Engineer: The target is the Imm33-like domain-containing protein from Flavobacterium.

Target sequence: MEWNIFEKEQKEICKKYNLEWNSVNENSMLAVNDSLFLNIEPINGLRHNRNGNIEGWYIWSGDEIPHDEENFFKSIHIYHLIDSKPEILKYLGLPVGYRFQIDSKKYEDIWFDEKVANV

Starting minibinder: NNSSSDPNSPNGKLAAALIEELLEELRASGEVEGMSEEEIYKLVHNEIKKMLAEAYKALRKTTDPEEREELEAEIAVLRRAASDAFVMAVAAQ

Structure prediction before any mutation:
Amino acid sequence: MEWNIFEKEQKEICKKYNLEWNSVNENSMLAVNDSLFLNIEPINGLRHNRNGNIEGWYIWSGDEIPHDEENFFKSIHIYHLIDSKPEILKYLGLPVGYRFQIDSKKYEDIWFDEKVANV
Amino acid sequence: NNSSSDPNSPNGKLAAALIEELLEELRASGEVEGMSEEEIYKLVHNEIKKMLAEAYKALRKTTDPEEREELEAEIAVLRRAASDAFVMAVAAQ
Repeated sequence: MEWNIFEKEQKEICKKYNLEWNSVNENSMLAVNDSLFLNIEPINGLRHNRNGNIEGWYIWSGDEIPHDEENFFKSIHIYHLIDSKPEILKYLGLPVGYRFQIDSKKYEDIWFDEKVANV
Repeated sequence: NNSSSDPNSPNGKLAAALIEELLEELRASGEVEGMSEEEIYKLVHNEIKKMLAEAYKALRKTTDPEEREELEAEIAVLRRAASDAFVMAVAAQ
């Protein structure tokens, strides 16, 4: 039930931008950085191809550029975002190759990046 | 951006142009000789961060609605450019 609410919001975002909804399983994993949970804005996301149980989502905030991607991004289950960062969940239905940038003041930028789609 | 079907929004095009201008300036200066692509994009990202800080400072001081709208539009371009420079730096690692 609760996850179905976020799926409805994902479909609404996809409809707004004339995109096909690309579902994610709440029990799958994605990549985040630590700053995401420190309320640092804007929040950025991009979607690479899925790899097994790991969705290709990378979501970050802050102005640090990593020296090492593996130590910068940590995998979490998507259901952890329900309580910690529910505002992200509606964007997770965007197709592979899509990026978003949002903040708490209604800023929303969504676009396709060919380089992201080809990874 | 309200163009749902355009993969490169107006902000995306302006951000790309800004990044290219900053890259040209850095390369022409000679200060980046011997630097990796990653290091160069980190410098681009740092410059965009400075521009963002100045724009936010200006926004705090501006009360005219038209000027505020212009600053908010600039900030949107700079935030997009910062995100793009981040991705370019990480991809170059």

Analyst: Every structure and outcome here is predicted, and none rests on a binding measurement.

Engineer: What do A76V and R80Y do? In the binder's third helix, Ala76 touches the target's Tyr107, while Arg80 pairs with its Asp109 and lies against Trp111.

Analyst: The mutant ranks far worse than the start, with no reliable placement on the target. Losing the salt bridge may contribute, but either edit could be responsible.

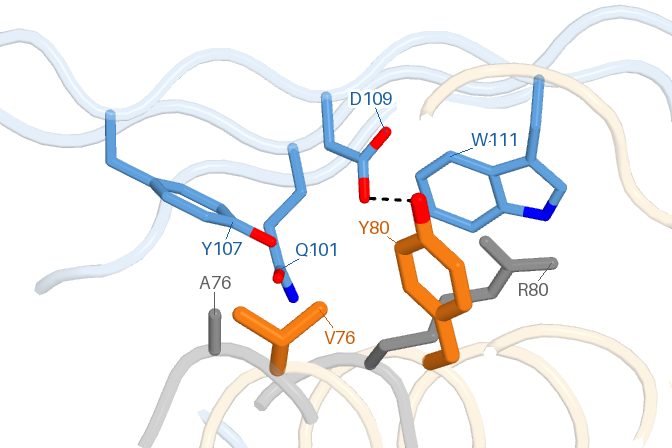
R80Y and A76V near the target's Tyr107, Asp109 and Trp111, with old side chains gray, new ones orange and target residues blue. Throughout, dashed lines are the polar contacts of just the one model drawn; the text follows the consensus of the predictions, so the two can differ.

Engineer: And H45Y, S83Q and F86P? His45, in helix two, meets the target's Asp63 and Ile65. Ser83 hydrogen-bonds to target Asn44 and Arg99, and Phe86 nestles among target Trp60, Ile65, Pro66 and Phe72.

Analyst: Far worse too, and the docking is uncertain. Proline removes an aromatic ring and may kink the helix, though the edits can't be separated.

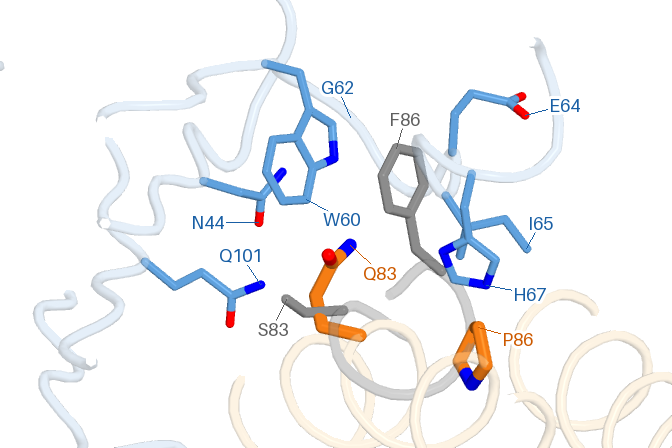
S83Q and F86P near the target's Asn44, Trp60 and Ile65.

Engineer: What about R79L? Arg79, in helix three, touches the target's Pro42, hydrogen-bonds to Gln101 through a backbone link and forms a salt bridge with Asp103.

Analyst: It ranks far worse, without a dependable complex. Leucine gives up the charge pair and may be too small to compensate through packing.

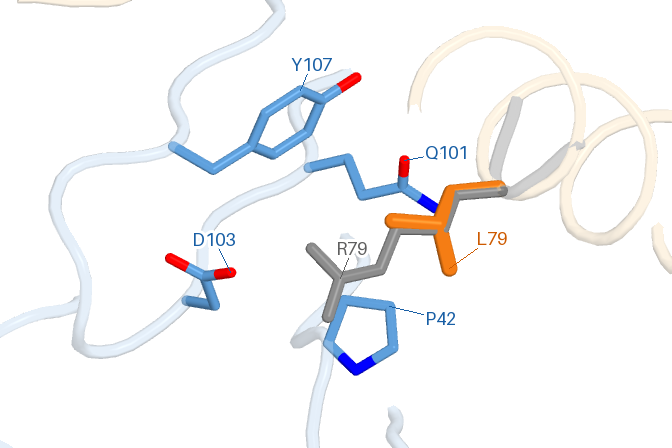
R79L laid onto the earlier pose, beside target Pro42, Gln101 and Asp103.

Engineer: Suppose that arginine reverses its charge, with R79E?

Analyst: Again far worse, with no convincing arrangement. Glutamate would probably repel the target's Asp103.

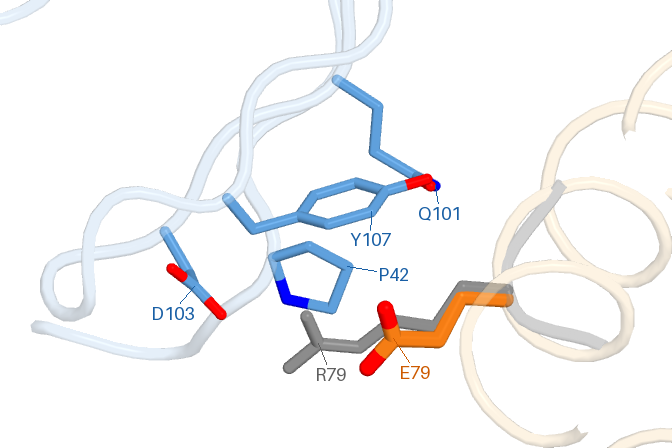
R79E laid onto the earlier pose, beside target Pro42, Gln101 and Asp103.

Engineer: How about S9N, E38L and R80L? Loop residue Ser9 has no lasting contact, Glu38 in helix two grazes the target's Pro66, and Arg80 holds its Asp109 and Trp111.

Analyst: This combination ranks far worse and finds no credible position. Leucine can't pair with aspartate, so R80L is a suspect, although it isn't isolated.

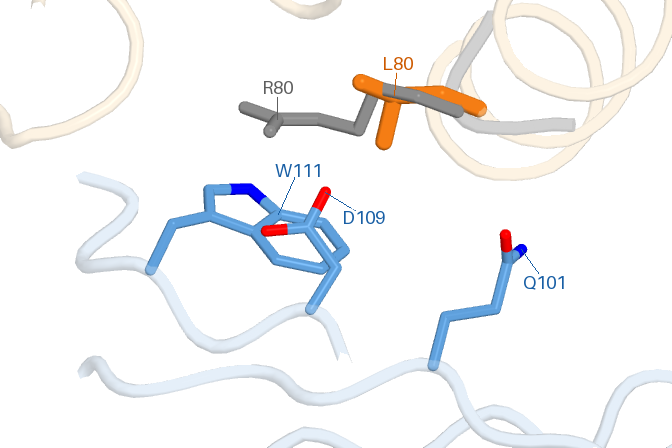
R80L near the target's Gln101, Asp109 and Trp111.

Engineer: And R79Y with R80K, replacing the arginines paired with the target's Asp103 and Asp109?

Analyst: The ranking is far worse and the docking unresolved. Keeping a positive charge at 80 isn't enough here, but either edit might be the cause.

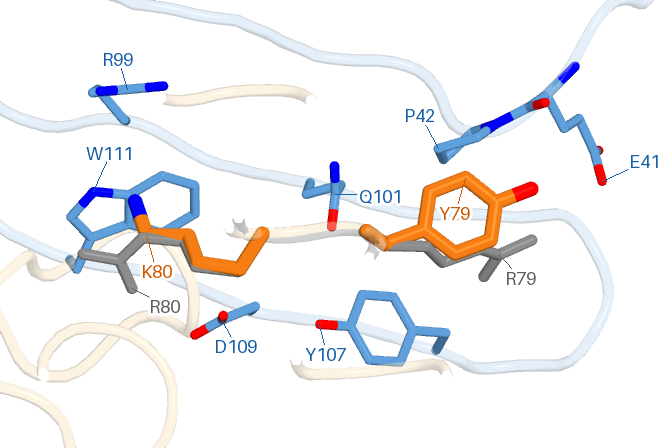
R79Y and R80K laid onto the earlier pose, near target Pro42, Asp109 and Trp111.

Engineer: What does A76P do, where alanine touches the target's Tyr107?

Analyst: It ranks better and becomes the running best. Pro76 keeps that contact, while the binder's Ser9 and Asn11 gain hydrogen bonds to target Asp109 and Tyr107, respectively. Proline's ring may suit the aromatic face or subtly reposition the helix.

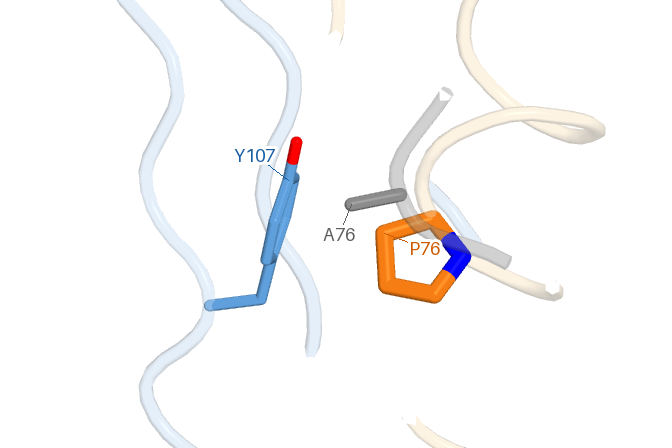
A76P beside the target's Tyr107.

Engineer: On that background, A91L and Q93R? Ala91, late in helix three, makes no steady contact. Terminal Gln93 hydrogen-bonds to the backbone of the target's Pro66.

Analyst: The pair ranks better, and both edits are carried forward. Leu91 reaches the target's Lys115, and Arg93 keeps the backbone bond while adding a salt bridge to target Glu69. Binder Val87 gains target Leu46, although binder Ala89 eases away from target Ile65. Either longer side chain may help by extending the interface.

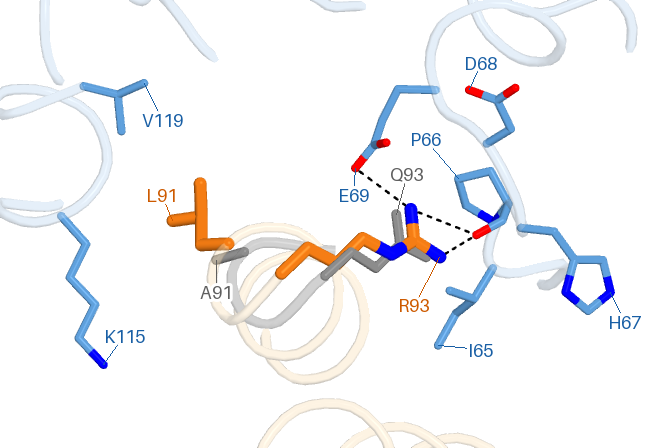
Q93R and A91L near the target's Pro66, Glu69 and Lys115.

Engineer: And A89G? That helix-three alanine now only brushes the target's Ile65.

Analyst: It ranks worse than the running best. Gly89 has no steady contact, binder Phe86 loses target Ile65, and binder Ser83 loses its backbone bond with target Arg99. Binder Glu38 also approaches the like-charged target Glu69. Glycine's flexibility may loosen the helix.

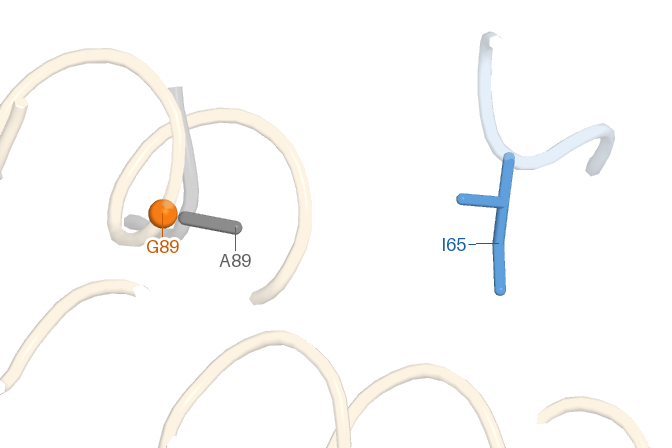
A89G beside the target's Ile65.

Engineer: What of S5W and P7W in the opening loop? Ser5 has no regular partner, and Pro7 skims the target's Trp111 and Phe112.

Analyst: The ranking is essentially unchanged, so neither is kept. Trp7 rests against Phe112, while Trp5 finds no partner. Extra bulk on this loop seems to add little.

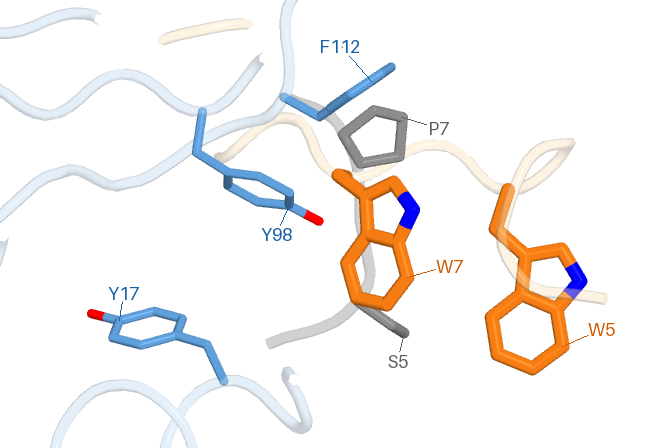
P7W and S5W with the target's Tyr17, Tyr98 and Phe112.

Engineer: Next, K49I and R93Q? Lys49 in helix two touches the target's Asp63, and Arg93 engages its Pro66 and Glu69.

Analyst: About level, and the running best stands. Ile49 still touches Asp63, and Gln93 keeps the backbone bond but loses Glu69. Binder Ala89 regains target Ile65, while binder Asn11 loses target Tyr107. The Glu69 salt bridge looks dispensable, unless the edits offset each other.

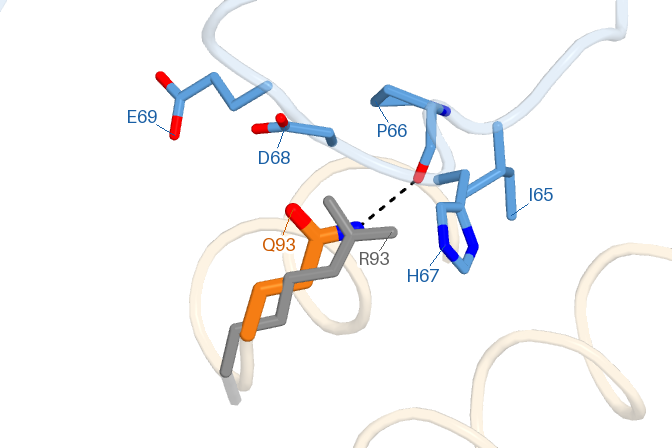
R93Q near the target's Pro66 and Glu69.

Engineer: What about R79F with L91A? Arg79 meets the target's Pro42, Gln101 and Asp103, and Leu91 its Lys115.

Analyst: That mutant ranks far worse. Phe79 retains Pro42 and the backbone bond and reaches target Tyr107, but loses Asp103. Ala91 lets go of Lys115, and binder Val87 loses target Leu46. Losses at either site could account for the drop.

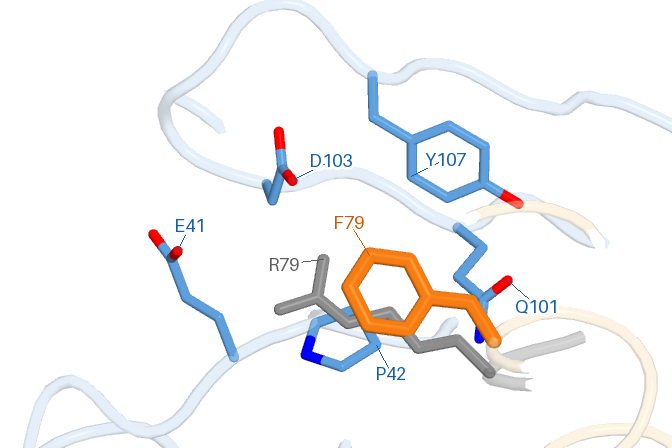
R79F among the target's Pro42, Gln101, Asp103 and Tyr107.

Engineer: And D84E? Asp84, in helix three, forms a salt bridge with the target's Arg99.

Analyst: It ranks worse. Glu84 keeps the bridge and adds a hydrogen bond to target Trp111, but lies close to the negative target Asp113. Repulsion may outweigh the added bond.

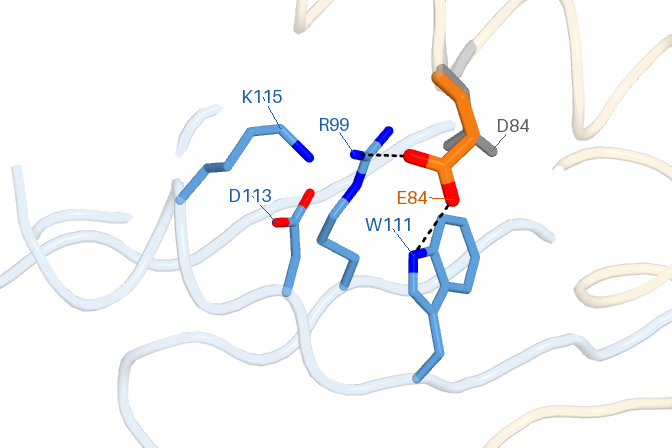
D84E near the target's Arg99, Trp111 and Asp113.

Engineer: How does F86H fare? Phe86 now contacts the target's Trp60, Glu64, Ile65, Pro66 and Phe72.

Analyst: Worse than the running best. His86 loses Glu64 and Phe72, although binder His45 picks up Glu64. A smaller, more polar ring probably fills this largely hydrophobic pocket less well.

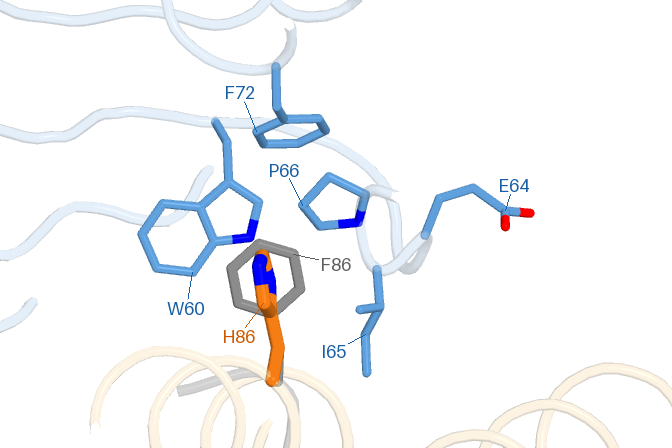
F86H among the target's Trp60, Ile65, Pro66 and Phe72.

Engineer: What about K13R, E66K and R79W? The binder's Lys13, in helix one, and Glu66, in helix three, make no sustained contact. Arg79 meets the target's Pro42, Gln101 and Asp103.

Analyst: This mutant ranks better and takes over as the running best. Trp79 spreads across target Glu41, Pro42, Asp103 and Tyr107 and keeps the backbone bond, while binder Asn11 loses Tyr107. Its broad ring may make up for the salt bridge, covering more than phenylalanine does. Arg13 and Lys66 stay clear of the target, but their contribution can't be excluded.

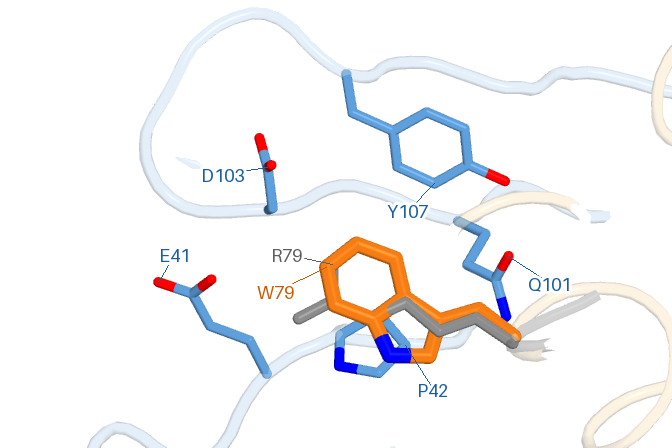
R79W among the target's Glu41, Pro42, Asp103 and Tyr107.

Engineer: And P76F with V87E? Pro76 touches the target's Tyr107, and Val87, in helix three, sits against its Leu46, Trp60 and Arg99.

Analyst: They rank far worse, leaving no trustworthy complex. Glutamate may bury a charge against hydrophobic residues, or phenylalanine may crowd Tyr107.

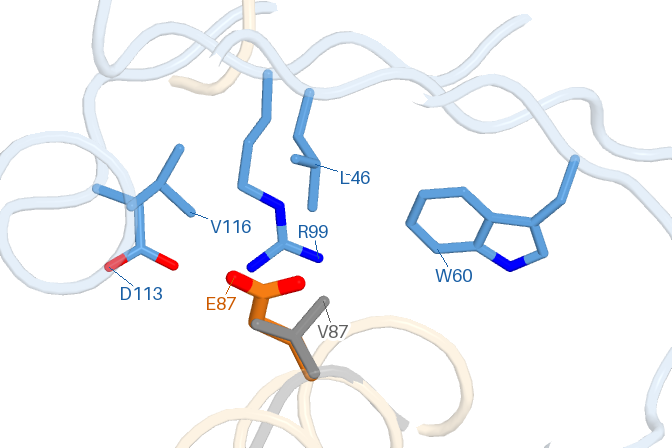
V87E laid onto the earlier pose, near target Leu46, Trp60 and Arg99.

Engineer: Which design is best overall?

Analyst: The one carrying K13R, E66K, A76P, R79W, A91L and Q93R. It ranks far better than the start, with a confidently predicted interface.

Final sequence: NNSSSDPNSPNGRLAAALIEELLEELRASGEVEGMSEEEIYKLVHNEIKKMLAEAYKALRKTTDPKEREELEAEIPVLWRAASDAFVMAVLAR

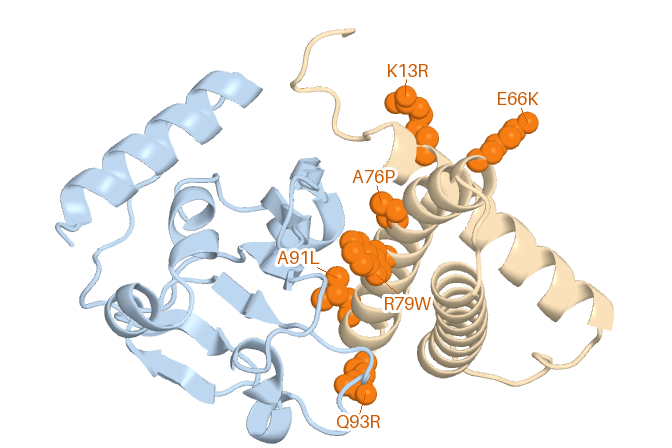
The final complex, with the target pale blue, the binder pale orange and side chains changed from the start as orange spheres.

Engineer: So what does this target want from a binder?

Analyst: The predictions favor an interface carried by helix three, with helix two supporting it at the target's Asp63 and Ile65. Hydrophobic Phe86 and Val87 suit the patch around the target's Trp60, Pro76 suits its Tyr107, and broad Trp79 appears to suit the surface around its Pro42.

The best design also keeps Arg80 for target Asp109, small polar Ser83 for target Asn44 and Arg99, and short, acidic Asp84 for that same arginine. Leu91 and Arg93 extend the edge, though arginine seems optional there.

The predictions disfavor leucine or glutamate at 79, glutamate at 84, histidine at 86 and glycine at 89. Replacing Arg80, putting proline at 86 or adding a charge at 87 also looks risky, although those edits appear only in combinations.